# Mutational study of a nanobody against a DUF1826 protein

The target is a DUF1826 domain-containing protein from Oceanospirillaceae.

Target sequence: MAAAELVGSNVYVKSHQSEDNHITGDSPEVLTTIYEEPINLVILQRSLPDEVTSYCQKLVDNNPNFNLRSVLNNQTPTQSLTSLLPNLVGQSAFIEDLALLLDMYSCLFDLGEVGLRLQVLDRAMCPRFHTDKLGCRLVSTYYGQGTEWLGNCGVDRSKLGAGNMGLSDDESGLYPHAASIQQASKGDVVLLKGDGWHGNDGLGAVHRSPALTSGEKRVVVTMDFA

Starting nanobody, numbered sequentially along the chain: QVQLVESGGGLVQAGGSLRLSCAASESISNFHSLGWFRQAPGPEREFVATIRRRNDIKYYRNSVKGRFTISRDNAKNTVYLQMNNMKPEDTAVYYCAATKDRSLFLLLKYRYWGQGTQVTVSS

All structures and effects on binding are computed rather than measured, and rest on how favorably each predicted interface is judged.

## 1. Y59R and L108T

Together, Y59R and L108T rank far worse than the starting design, which remains the reference. Binder Y59, in CDR2, rests against target helix residues L100, D103 and M104, and hydrogen-bonds to D103 and the M104 backbone. Binder L108, in CDR3, makes no consistent contact. The variant cannot be placed reliably on the target. A flexible, charged arginine plausibly suits this partly hydrophobic site poorly, although neither mutation is isolated.

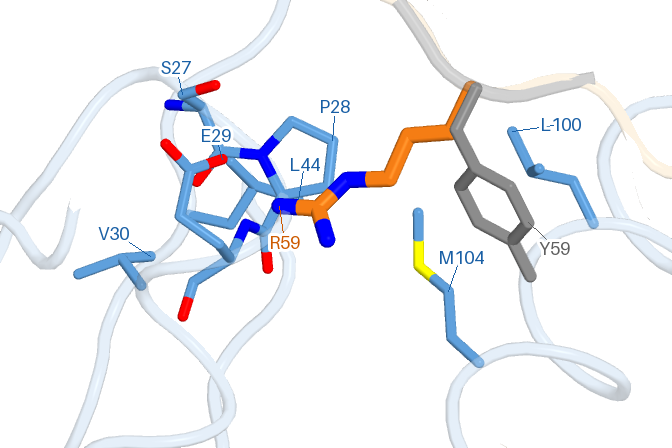
Y59R is overlaid on the earlier pose near target P28, L100 and M104, with the old side chain gray, the new one orange and target residues blue. Only one of the repeated predictions is pictured each time, with dashes for its possible hydrogen bonds; the description keeps to bonds found in a majority of the models.

## 2. R52M, Y59K and L107V

The combination of R52M, Y59K and L107V is predicted to be severely damaging and is discarded. Methionine cannot keep the salt bridge from CDR2 residue R52 to target D103, and lysine lacks the ring and hydroxyl of binder Y59. In CDR3, L107 only grazes target G8. No dependable binding mode emerges, so suspicion falls on the CDR2 changes only because of their former contacts.

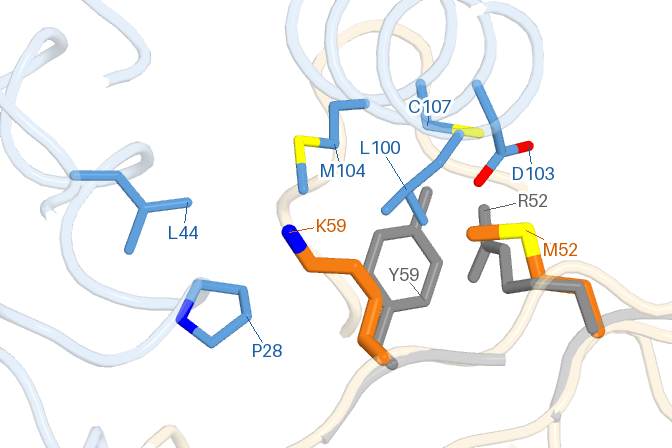
Y59K and R52M are overlaid on the earlier pose near target L100, D103 and M104.

## 3. Y59F and L104M

With Y59F and L104M, predicted affinity decreases sharply, and the reference stands. Phenylalanine keeps the ring of binder Y59 but lacks its hydrogen-bonding hydroxyl. Methionine replaces a CDR3 leucine that lies against target C107 with a longer, more flexible chain. The resulting complex is too uncertain to interpret, and either mutation could be responsible.

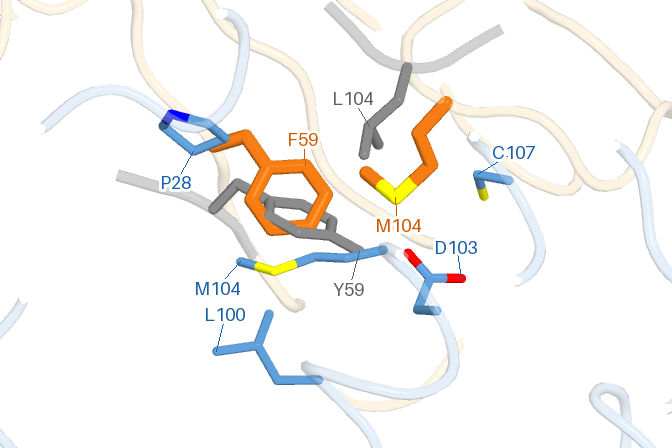
Y59F and L104M are shown with target L100, D103, M104 and C107.

## 4. L107I

L107I ranks better and becomes the reference. The binder's leucine merely brushes target G8, and the isoleucine has no persistent partner. The nanobody shifts, however, adding packing between binder R52 and target D103 and between binder R102 and target D110. Since isoleucine branches closer to the backbone, it may act indirectly by altering the shape of CDR3.

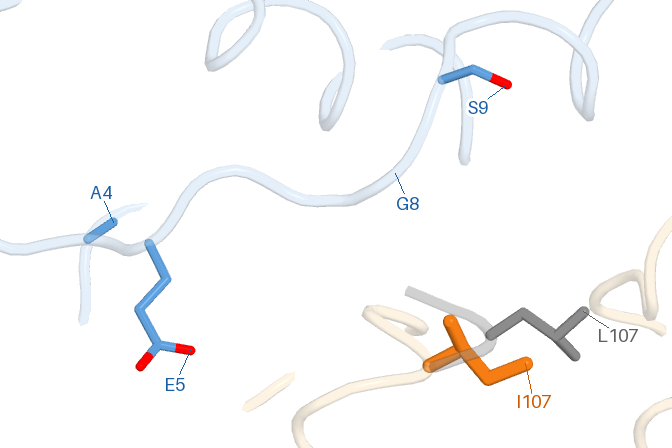
L107I is shown with target A4, E5, G8 and S9.

## 5. N30S

N30S is predicted to be tolerated, ranking about level with the reference, and is not retained. Neither asparagine nor serine at this CDR1 position engages the target steadily, consistent with a neutral exchange of small polar residues.

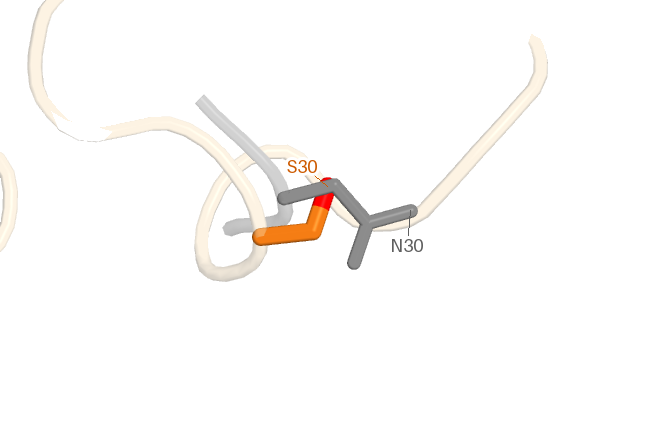
N30S is shown with no target residue close enough to draw.

## 6. R53I, L104P and Y110F

Predicted affinity increases greatly with R53I, L104P and Y110F, and all three are carried forward. Binder positions 53 and 110 have no stable target contact before or after. Binder L104 touches target M104 and C107 in the reference, whereas proline keeps only C107.

The nanobody shifts again, rearranging its framework contacts. Binder R61 trades a salt bridge with target E29 for one with D26. Binder N62 exchanges its earlier hydrogen bonds to target D26 and S27 for a backbone-to-backbone bond with D26. Binder K65 also approaches target R46, a potentially repulsive pairing. Proline may stiffen CDR3 in a shape that favors this orientation, but its share of the gain cannot be separated from the others.

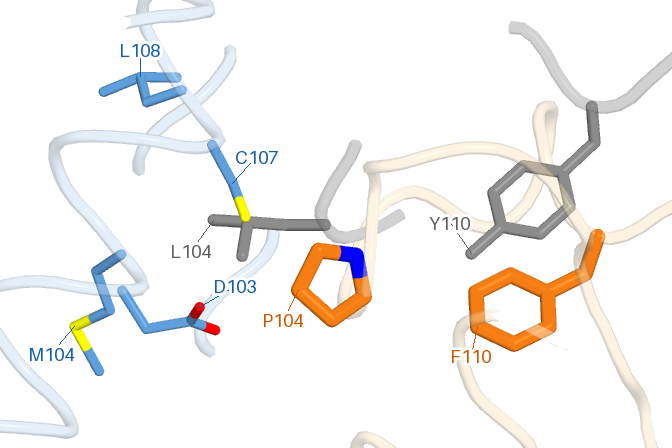
L104P and Y110F are shown with target D103, M104, C107 and L108.

## 7. Y59R, F105L and I107Y

The variant carrying Y59R, F105L and I107Y ranks far worse, leaving the reference unchanged. In that reference, binder Y59 contacts target P28 as well as L100, D103 and M104. CDR3 residue F105 covers target P28, E29, L31 and T32, while binder I107 just reaches E29. The variant has no trustworthy placement, perhaps because both aromatic rings lying against target P28 are replaced at once.

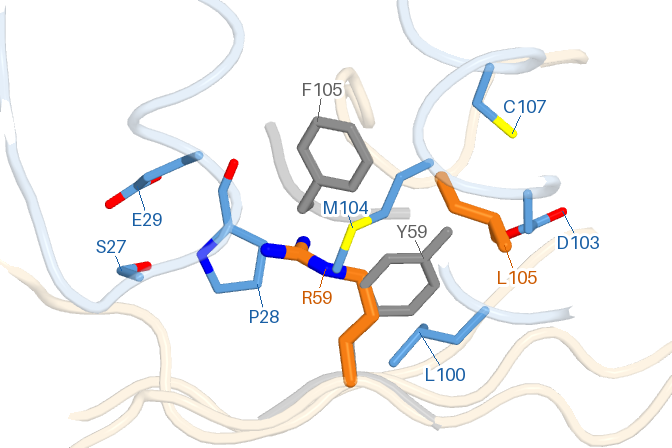
Y59R and F105L are overlaid on the earlier pose near target P28, E29, D103 and M104.

## 8. K58F, Y59M and F105V

K58F, Y59M and F105V are jointly predicted to be highly damaging and are dropped. Binder K58 has only marginal contact with target L100, so the likelier losses lie elsewhere. Methionine is hydrophobic but cannot reproduce the hydrogen bonds of binder Y59, and valine offers much less surface than F105 to the target helix around P28. With no reliable complex to inspect, this remains an inference.

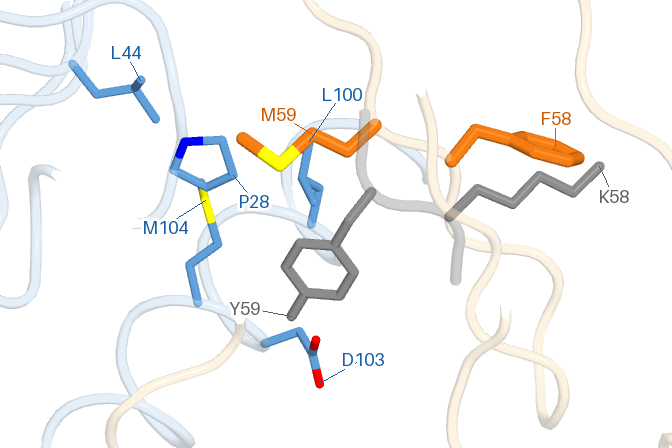
Y59M and K58F are shown with target P28, L100, D103 and M104.

## 9. N30S, R54K and L106S

The set N30S, R54K and L106S is predicted to be advantageous and gives a new reference. Binder position 30 still has no steady contact, and its mutation is neutral alone in trial 5. In CDR2, lysine keeps the charge of R54 but only skims target Q75, against which arginine packs. In CDR3, serine likewise retains little of the contact between L106 and target T32.

Meanwhile, binder F105 gains packing against target M104 and L108, and binder R102 against target N74. A smaller neighbor may let F105 settle further into this hydrophobic surface, although the trial does not isolate that effect.

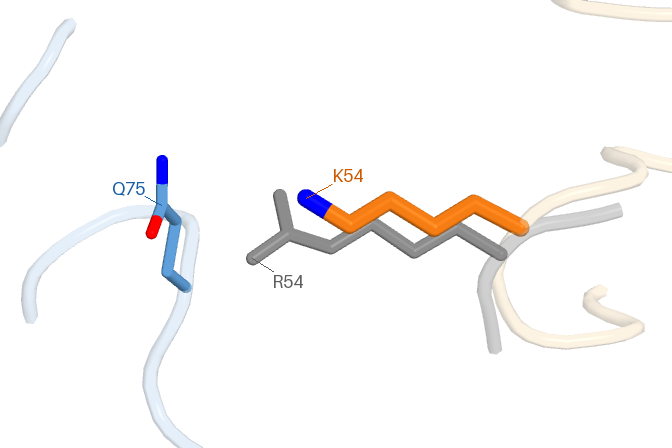
R54K is shown with target Q75.

## 10. Y59F

On its own, Y59F ranks far worse, so the reference keeps tyrosine. Binder Y59 sits against target P28, L100 and M104 while hydrogen-bonding to D103 and the M104 backbone. The mutation removes only the hydroxyl, yet the nanobody no longer has a well-defined predicted position. Ring packing alone thus appears insufficient, and the polar tip probably fixes the side chain on the target helix. This loss could also account for trial 3.

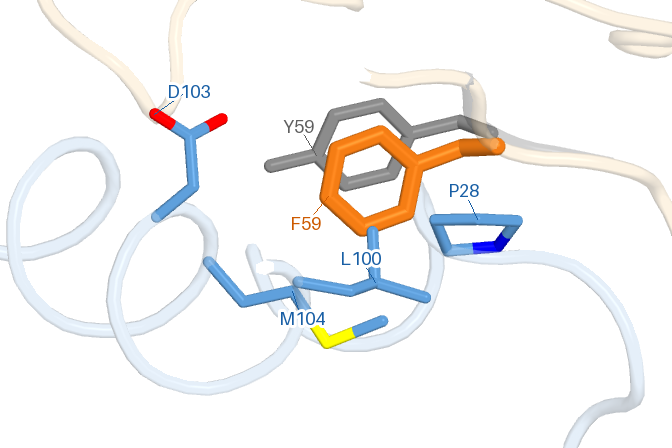
Y59F is overlaid on the earlier pose near target P28, L100, D103 and M104.

## 11. R52V and N55T

With R52V and N55T, predicted affinity increases, and both enter the reference. Binder R52 packs against target D103 and forms a salt bridge with it, whereas valine scarcely reaches it. Position 55, also in CDR2, has no regular contact in either form, and binder R102 loses its packing with target N74. These contacts do not explain the improvement, but they suggest that the salt bridge is dispensable in this background.

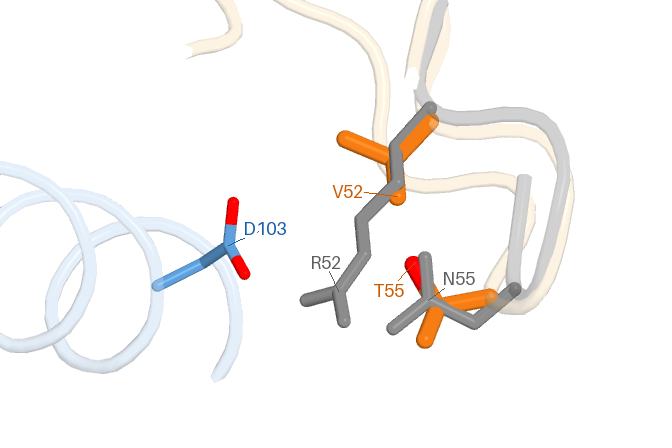
R52V and N55T are shown with target D103.

## 12. V52A and Y59F

Pairing V52A with Y59F is predicted to be strongly damaging, and neither is kept. Binder V52 has little contact with target D103 to lose, while phenylalanine again cannot supply the hydrogen bonds to target D103 and M104. The binding geometry is left unresolved. Given trial 10, the missing hydroxyl is probably sufficient explanation, and the effect of alanine remains unknown.

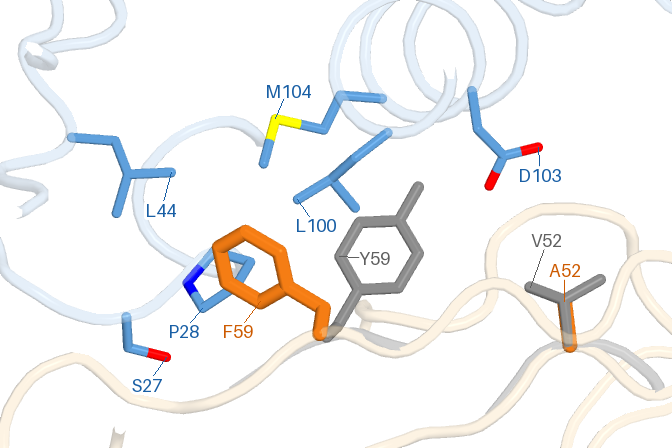
Y59F and V52A are overlaid on the earlier pose near target P28, L100, D103 and M104.

## 13. I57V, F105Y and S106I

Predicted affinity decreases steeply with I57V, F105Y and S106I, and the reference is retained. The nanobody adopts a different pose. Its CDR2 position 57 leaves target L100 and D103 for P49 and A93. Binder F105 spans target P28, L31, T32, M104 and L108, whereas tyrosine meets P28 and L100. Binder position 106 moves from light contact with target T32 to packing against M104.

An added hydroxyl may be poorly accommodated in the largely nonpolar site of F105. Shortening I57 or restoring bulk at position 106 could also displace the binder.

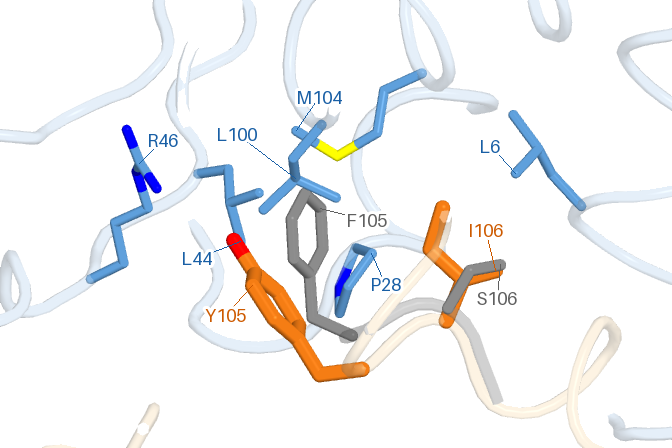
F105Y and S106I are shown near target P28, L100 and M104, with the old binder overlaid on the new pose.

## 14. Y59W

Y59W ranks far worse than the reference and is not adopted. No credible arrangement of the complex is obtained. Tryptophan is aromatic and can donate a hydrogen bond, but it is larger than tyrosine and carries its donor elsewhere. The site formed by target P28, L100, D103 and M104 therefore seems to require both the size of tyrosine and the position of its hydroxyl.

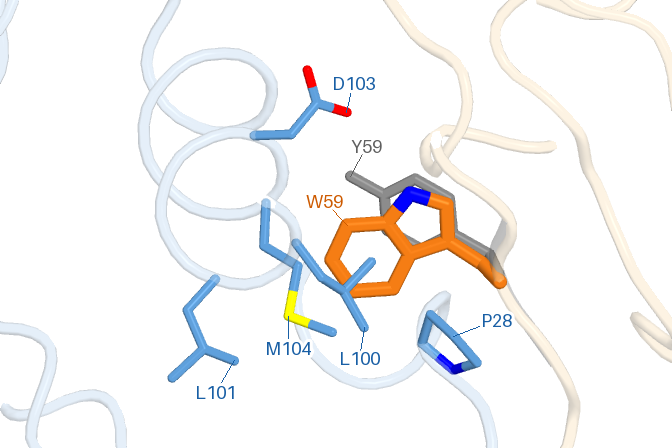
Y59W is overlaid on the earlier pose near target P28, L100, D103 and M104.

## 15. K100R and R111G

K100R and R111G leave predicted affinity essentially unchanged, and the reference stays. Neither CDR3 position holds a lasting contact with the target before or after mutation, which may explain why even the loss of a charged side chain is tolerated.

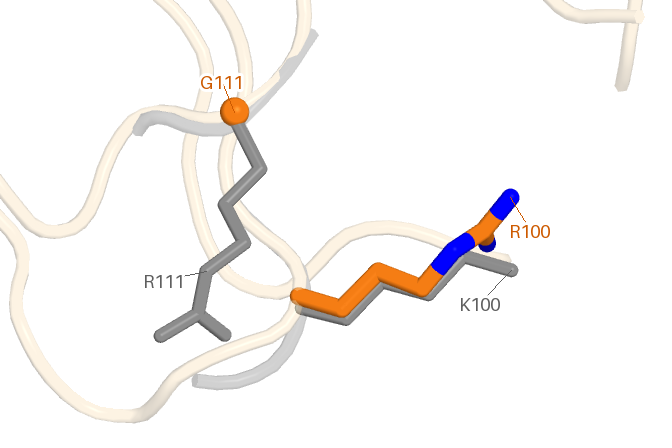
R111G and K100R are shown with no target residue close enough to draw.

## The final design and what the predictions favor

The best design is the reference from trial 11, which ranks far better than the start and has a confidently predicted interface. It carries N30S, R52V, R53I, R54K, N55T, L104P, L106S, L107I and Y110F.

Final sequence: QVQLVESGGGLVQAGGSLRLSCAASESISSFHSLGWFRQAPGPEREFVATIVIKTDIKYYRNSVKGRFTISRDNAKNTVYLQMNNMKPEDTAVYYCAATKDRSPFSILKFRYWGQGTQVTVSS

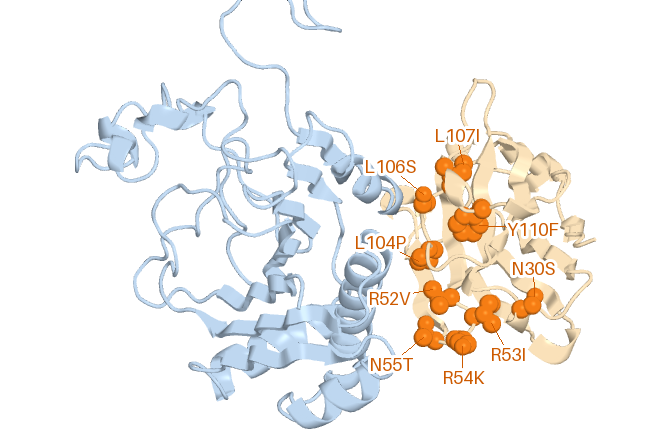
The final complex shows the target in pale blue and the binder in pale orange, with side chains that differ from the start as orange spheres.

Above all, the predictions favor tyrosine at binder position 59, where it combines packing against target P28, L100 and M104 with hydrogen bonds to D103 and the M104 backbone. Hydrophobic binder residues accompany it: I57 against target L100 and D103, P104 against C107, and F105 across P28, L31, T32, M104 and L108. Support for these three comes from modelled contacts and combined mutations only.

Polar binder residues complete the modelled interface, although none of the following is tested by mutation. Binder R61 and R102 provide positive charges for target D26 and D110, respectively, and R102 also hydrogen-bonds to the target backbone at S106 and L111. Binder N62 bonds to the backbone of target D26 and S47.

The predictions accept smaller side chains at binder positions 52 and 106, and favor isoleucine at 107 despite its lack of steady contact, suggesting that loop shape matters alongside direct packing. They argue against replacing Y59, even with another aromatic residue, and, less conclusively, against changing F105, whose substitutions all occur in variants that rank far worse.